Side chains at the interface of a minibinder and a CHRD domain

The binder covers an exposed strand of a Dyadobacter CHRD domain-containing protein, along with the largely hydrophobic surface and loops beside it. This 64-residue minibinder pairs its own strand with the target's and lays its first helix alongside.

Target sequence: MAFSCDDHVVPEEPTEEPVTAFTSTSAGLAFNLVIYNYTFGSLGMVPVMEHGIVRVNADVNSVGILPTVDDKKIISNEAAAVKIFGVFEVVTPELKKIYYRPYAILENGNVIYGNVNSIISNP

Starting binder: SEDDEEELRRFIRRLFRVVRRILRRIFRRNGKPELEFTITFSYDPGNEDEVIEKIKKKIEKLNQ

This is the structural model for those sequences.
């Protein structure tokens, strides 16, 4: 008697696999430096190619701006890991509202963002 | 956990205090220097001193 066990590949059912995601984002100002920090809460199976902060300098009266990877990127020099990262940038001496969020570009081309926050730069 | 969040807050406050002290010294000695740089770091519990020292050295190099 012969068995044939290869009539089809059973599709994988949806699972609760870990995904690349951020859990926190914040920033602080020191003179004309902005110090951003963000945390990966988890990493998925697709490697992270690049991560950091994306940000937009906007009018202090602006609302609801979402930075993307097409805006200014401040790229971390460190490999992604489940831990806290930080990046610094120099700001101009103008009064601005800075919208920022962490980003990660995955090896498959997908882009993951964390929550947007804002801070007022005051030279 | 709550303890991890508190440790993060303490680390960020300490980093902020260190950076402000260095920049205040630089500004006092040199006026208002133009600063163009990016510094990156990561944090683990137990390596705070190393991270802060690395950042201090990078900032001090900008003033050379």
């Amino acid at each position: 008697m012969a068995f044939s066990c290869d009539d089809h590949v059973v599709p994988e059912e949806p699972t609760e696999e870990p995904v690349t995601a951020f859990t926190s984002t914040s920033a602080g100002l020191a003179f004309n430096l902005v110090i951003y920090n963000y945390t990966f809460g988890s990493l998925g199976m697709v490697p992270v190619m690049e991560h950091g902060i994306v940000r937009v300098n906007a009018d202090v009266n602006s609302v609801g701006i979402l930075p993307t990877v097409d805006d200014k990127k401040i790229i971390s020099n460190e490999a992604a890991a489940v831990k806290i990262f930080g990046v610094f940038e120099v700001v101009t001496p103008e009064l601005k509202k800075i919208y920022y969020r962490p980003y990660a570009i995955l090896e498959n081309g997908n882009v993951i963002y964390g929550n947007v926050n804002s801070i007022i730069s005051n030279p | 956990s709550e303890d991890d969040e508190e440790e993060l807050r303490r680390f960020i406050r300490r980093l902020f205090r260190v950076v402000r002290r260095i920049l205040r010294r630089i500004f006092r000695r040199n006026g208002k220097p133009e600063l163009e740089f990016t510094i990156t770091f990561s944090y683990d519990p137990g390596n705070e001193d190393e991270v802060i020292e690395k950042i201090k050295k990078k900032i001090e190099k900008l003033n050379q």

Nothing here is measured in a lab: every structure and outcome is a computed prediction. Each mutant is made from, and compared with, the template, meaning the best design so far. Residues belong to the binder unless marked as the target's.

1. Strand residue S42 hydrogen-bonds to target E78 and K83 and touches target F85. Is predicted binding preserved, improved or reduced following S42W? Result: Reduced. The mutant has no reliable placement on the target. Tryptophan probably crowds a site suited to a small hydroxyl.

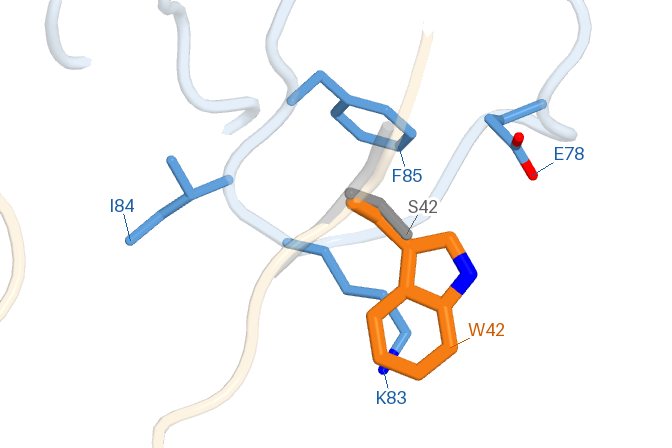
S42W near target E78, K83 and F85, with the old side chain gray, the new one orange and target residues blue. Here and below, any dashes link polar atoms that lie close in one sampled model; only those that persist from model to model count as bonds in the text.

2. In the first helix, L23 packs against target F31, which R24 only grazes. Is the L23S/R24W mutant a stronger predicted binder than the template? Result: No, much weaker. Its position is uncertain. Losing leucine's hydrophobic contact is a plausible cause, but the substitutions are not separated.

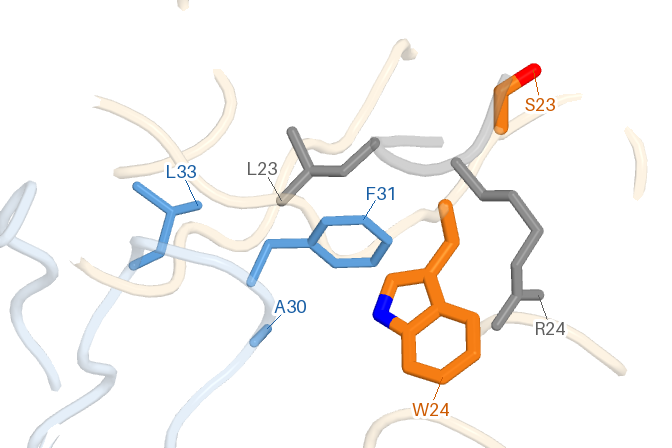
L23S and R24W near target F31, with the mutant laid onto the template's pose.

3. Strand residue F41 pairs backbones with target G86 and lies against target G86 and F88. Do the predictions argue for avoiding F41V? Result: Yes, computed binding drops sharply. No dependable pose emerges. Valine is probably too short to fill the space over the target's glycine.

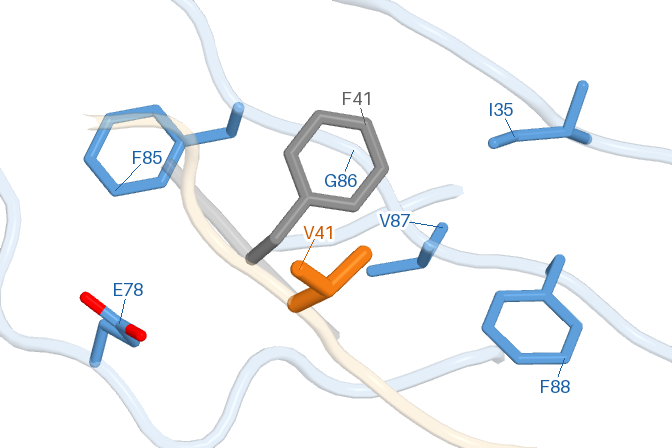
F41V near target G86 and F88.

4. F16, in the first helix, rests on target G28, L29, A30 and I35. Would F16Y strengthen the modelled grip? Result: Yes, and the mutant becomes the template. Tyrosine hydrogen-bonds to the backbone of target L29 and packs against target L29, L33 and I35, while I59 gains contact with target F88. The gain may owe as much to altered packing as to the hydroxyl.

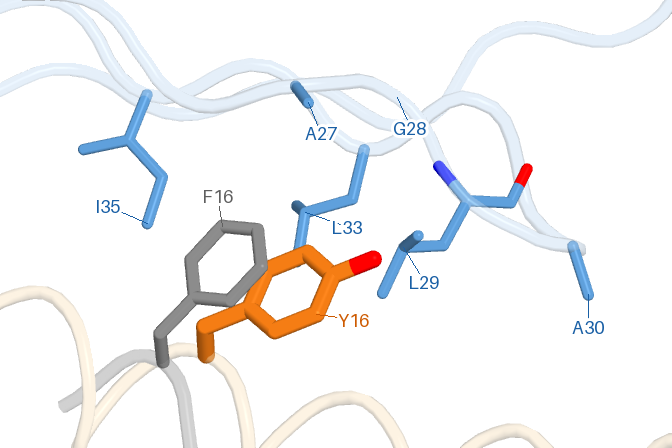
F16Y near target L29, L33 and I35.

5. On the strand, E36 touches target V91 and T92, while F37 contacts target F88 and pairs with target V90. Imagine a version differing only by E36F and F37Y: how would its predicted affinity compare? Result: Lower. F36 finds no steady partner, and Y37 merely brushes target F88, without the backbone pairing. Either substitution could be unsettling this end of the strand.

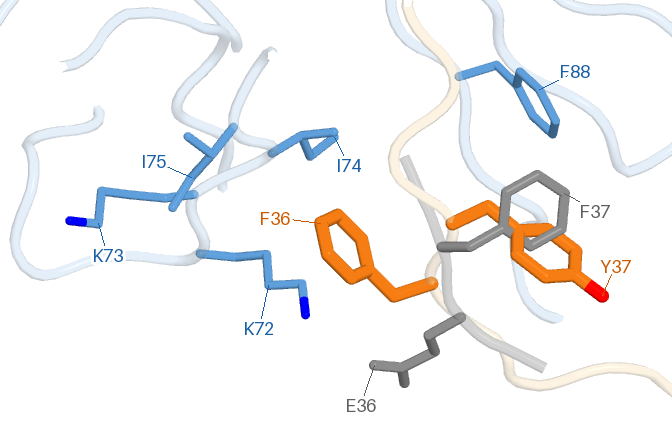
E36F and F37Y near target K72, I74 and F88, with the old binder laid onto the new pose.

6. I12, in the first helix, packs against target I35. Does I12N preserve, improve or reduce predicted binding? Result: It improves it, and N12 is carried forward. Asparagine hydrogen-bonds to target N37, and L8 now touches that residue too, although D44 loses its salt bridge to target K83. An amide appears to suit this polar edge of the hydrophobic patch.

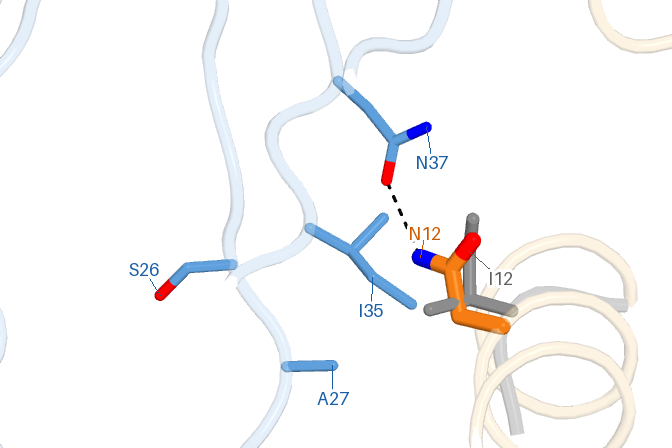
I12N near target I35 and N37.

7. In this template, Y16 hydrogen-bonds to the backbone of target A30 and contacts target A30 and L33. Is Y16L predicted to make a stronger binder? Result: No, an equivalent one, so Y16 stays. Leucine packs against target A27, L33 and I35. Good hydrophobic fit can apparently stand in for the hydrogen bond.

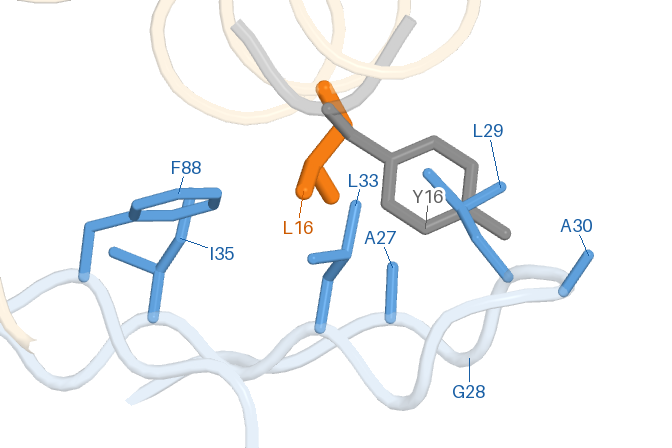
Y16L near target A27, A30, L33 and I35.

8. Helix residue R20 leans on target F31, and loop residue E34 skims target T92. Should R20E with E34I be avoided? Result: Not necessarily; the pair is predicted to be neutral, and the template stands. E20 still touches target F31, while I34 makes no lasting contact. The charge at position 20 seems to matter little.

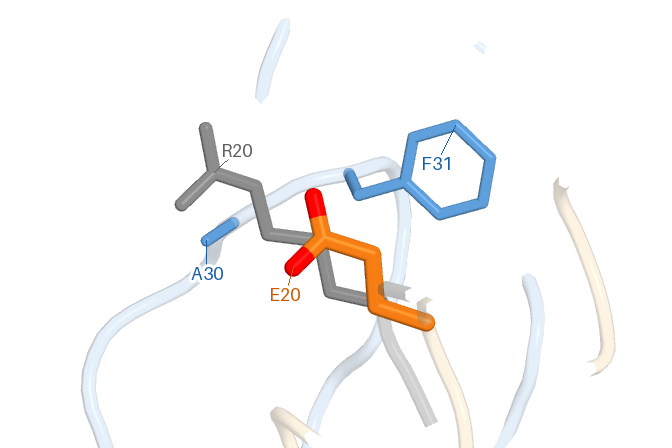
R20E near target A30 and F31.

9. E36 now lies against target V91. Would E36M tighten the predicted grip? Result: No, it weakens it. Methionine only grazes target V90 and V91. Both hydrophobic replacements at this position appear in weaker mutants, suggesting that the carboxylate is useful, though these contacts do not show why.

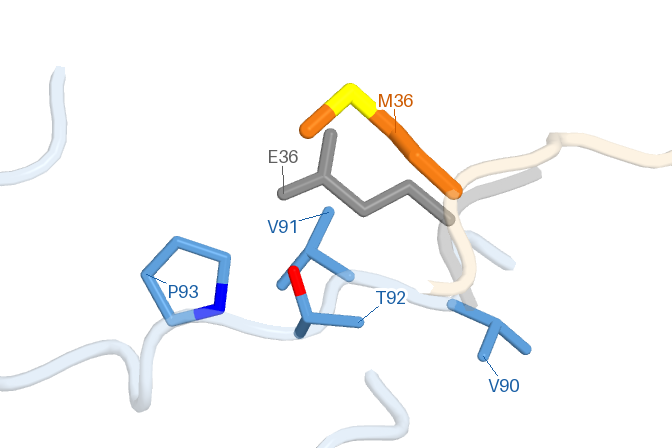
E36M near target V90 and V91.

10. I59, in the second helix, packs against target F88. With I59K as the only difference, how would computed affinity compare? Result: Lower. Lysine makes no stable target contact, and F41 also parts from target F88. A charge probably disrupts the hydrophobic cluster around that ring.

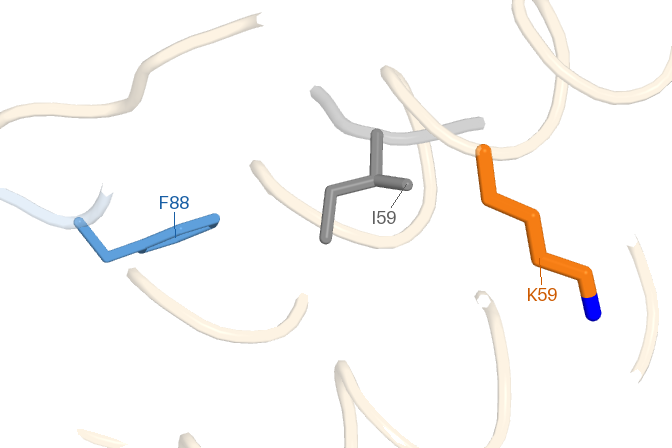
I59K near target F88.

11. Loop residue E34 has only slight contact with target T92. Is modelled binding preserved, improved or reduced following E34M? Result: Preserved, and the template is unchanged. Methionine settles on nothing in the target, so this side chain likely contributes little.

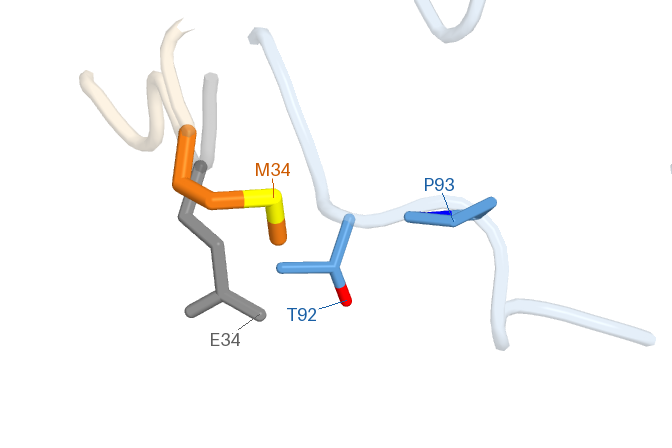
E34M near target T92 and P93.

12. N12 hydrogen-bonds to target N37. Is the N12A mutant a stronger predicted binder than the template? Result: No, far weaker. Alanine scarcely reaches target I35 or N37, and F41 loses contact with target F88. A methyl group seems to supply neither isoleucine's packing nor asparagine's hydrogen bond.

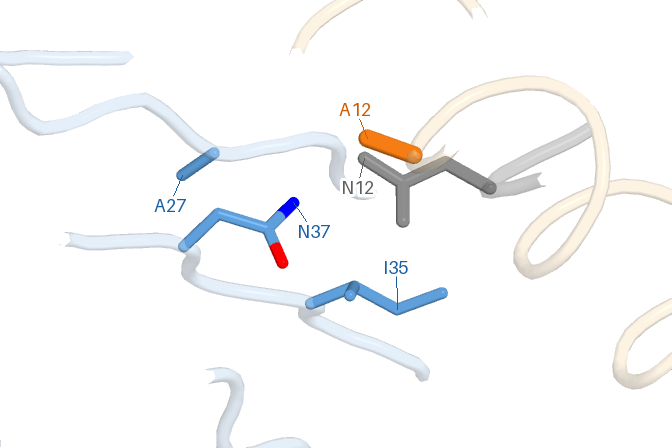
N12A near target I35 and N37.

13. E34 skims target T92, while F37 pairs with and packs against target V90. Should E34K with F37Y be avoided? Result: Not necessarily; predicted binding is level, and neither is adopted. Y37 keeps both interactions, and K34 has no regular partner. This tolerance of tyrosine points to E36F as the likelier problem in mutant 5.

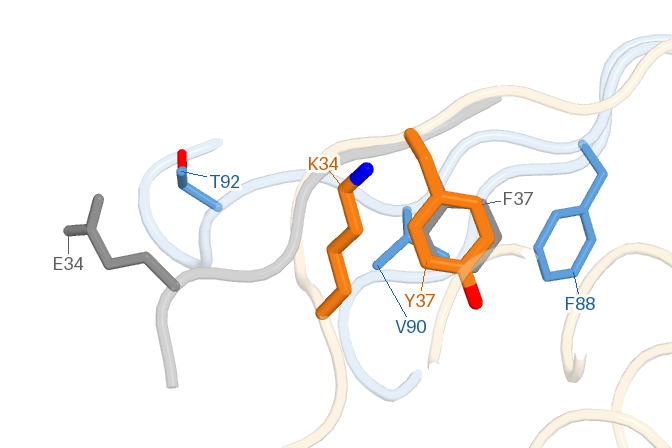
E34K and F37Y near target F88, V90 and T92.

14. In the first helix, D4 has no steady target contact, while V19 touches target L33 and F88. Would D4E with V19A strengthen the predicted grip? Result: Yes, and both enter the template. E4 remains free, and A19 touches only target F88. In the binder's loop, K32 gains a hydrogen bond to target N32 and packs on target T92, to which the P33 backbone also bonds. A smaller residue 19 may let the binder settle differently, but neither substitution is tested alone.

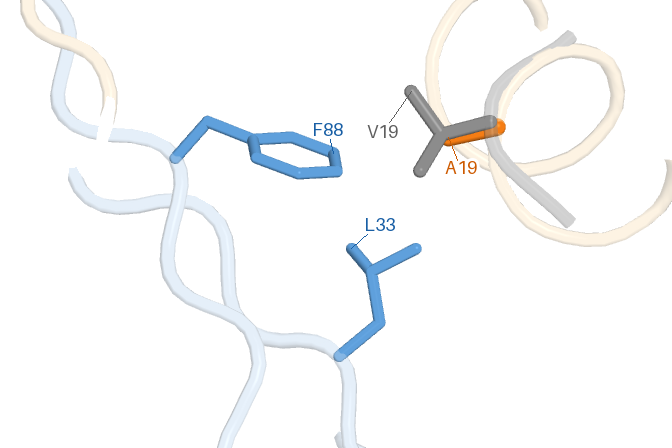
V19A near target L33 and F88.

15. N12 now packs against target I35 as well as bonding to target N37. How would a version differing only by N12S compare in predicted affinity? Result: Much lower. Serine hardly touches either residue, and the new K32 and P33 contacts disappear. Polarity alone seems insufficient without the length to reach.

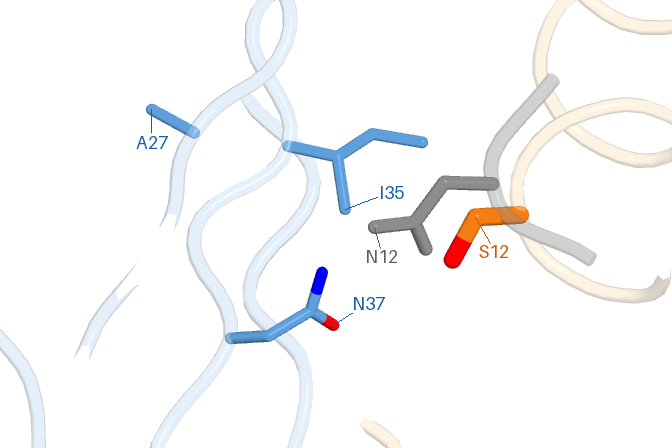
N12S near target I35 and N37.

16. D3, in the first helix, makes no lasting target contact, while the backbone of strand residue L35 hydrogen-bonds to target T92. Do D3A and L35V together preserve, improve or reduce computed binding? Result: They reduce it. A3 stays unengaged, V35 just brushes target V90, and the K32, P33 and L35 links to target T92 are gone. Branching next to the backbone may distort the strand's start, though D3A could contribute.

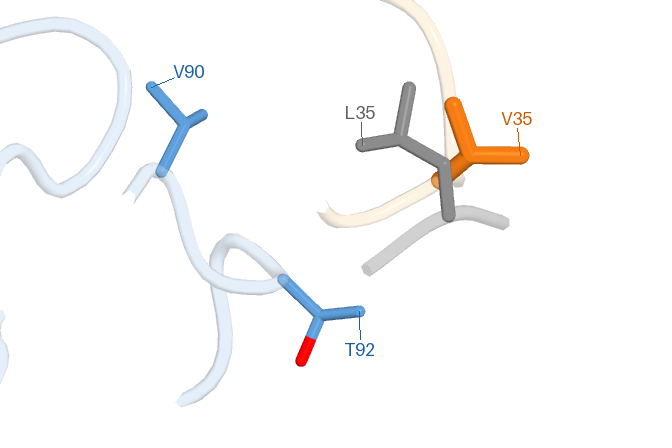
L35V near target V90 and T92.

17. L23 packs against target F31 and V90. Is L23R predicted to bind more strongly than the template? Result: No, far more weakly. Arginine touches target F31 and L33 and hydrogen-bonds to target N32, but K32 loses its own bond there and L35 unpairs from target T92. A long, charged side chain likely fits this hydrophobic site poorly, despite the new bond.

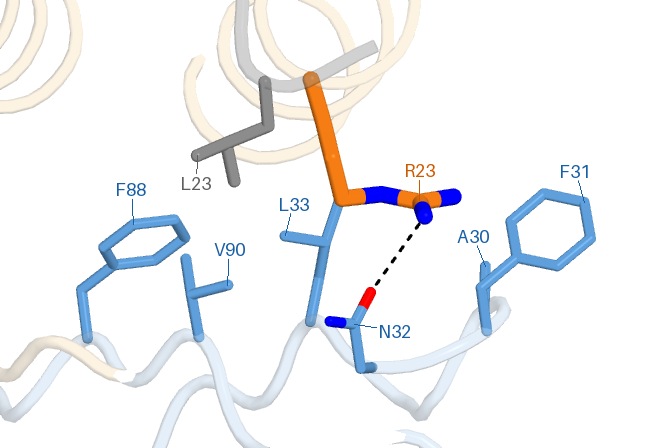
L23R near target F31, N32, L33 and V90.

18. On the strand, F37 covers target F88 and V90, while T40 touches target S76 and hydrogen-bonds to target N77. Should F37G with T40S be avoided? Result: Yes, predicted binding falls steeply. S40 keeps similar contacts, whereas G37 retains only backbone pairing with target V90, and the K32 and P33 contacts vanish. The missing ring is the likelier cause, although the substitutions are not isolated.

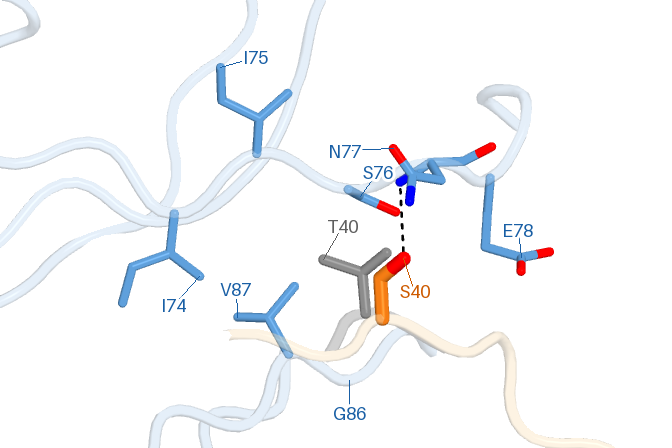
T40S near target S76 and N77.

19. R24 grazes target F31, while F41 pairs with target G86 and packs against target G86 and V87. Would R24L with F41L strengthen the modelled grip? Result: No, it weakens it greatly. L24 packs against target F31, and L41 keeps target G86 but loses target V87. The K32 and P33 contacts also go. Taken with F41V, this suggests that position 41 needs its ring, though R24L may share the blame.

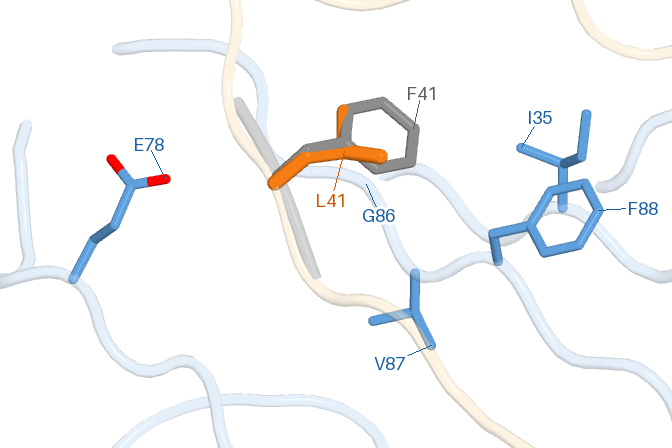
F41L near target G86, V87 and F88.

The best design is mutant 14, which carries D4E, I12N, F16Y and V19A. It has a confidently modelled interface and is predicted to bind far better than the starting binder.

Final binder: SEDEEEELRRFNRRLYRVARRILRRIFRRNGKPELEFTITFSYDPGNEDEVIEKIKKKIEKLNQ

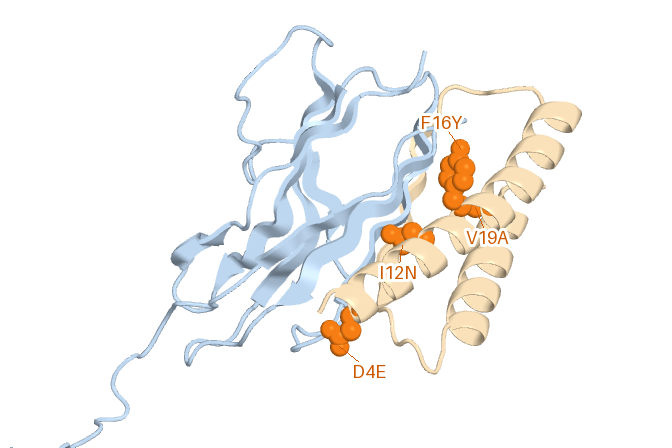
The final complex, with the target pale blue, the binder pale orange and side chains that differ from the start as orange spheres.

For this target, the predictions favor a strand that pairs through L35, F37, I39, F41 and Y43 with target T92, V90, F88, G86 and I84. They favor aromatic rings at 37 and 41, a small hydroxyl at 42, and glutamate at 36, which forms salt bridges with target R55 and K72 in the final model. On the helices, they favor asparagine at 12 to reach target N37, tyrosine or leucine at 16, and hydrophobic residues at 23 and 59 against target F31 and F88. Alanine at 19 is favored in company with E4, while positions 20 and 34 tolerate the changes tried. The predictions argue against shortening residues 12, 37 or 41, adding bulk at 42, removing the charge at 36, putting a positive charge at 23 or 59, and loosening the contacts with target T92.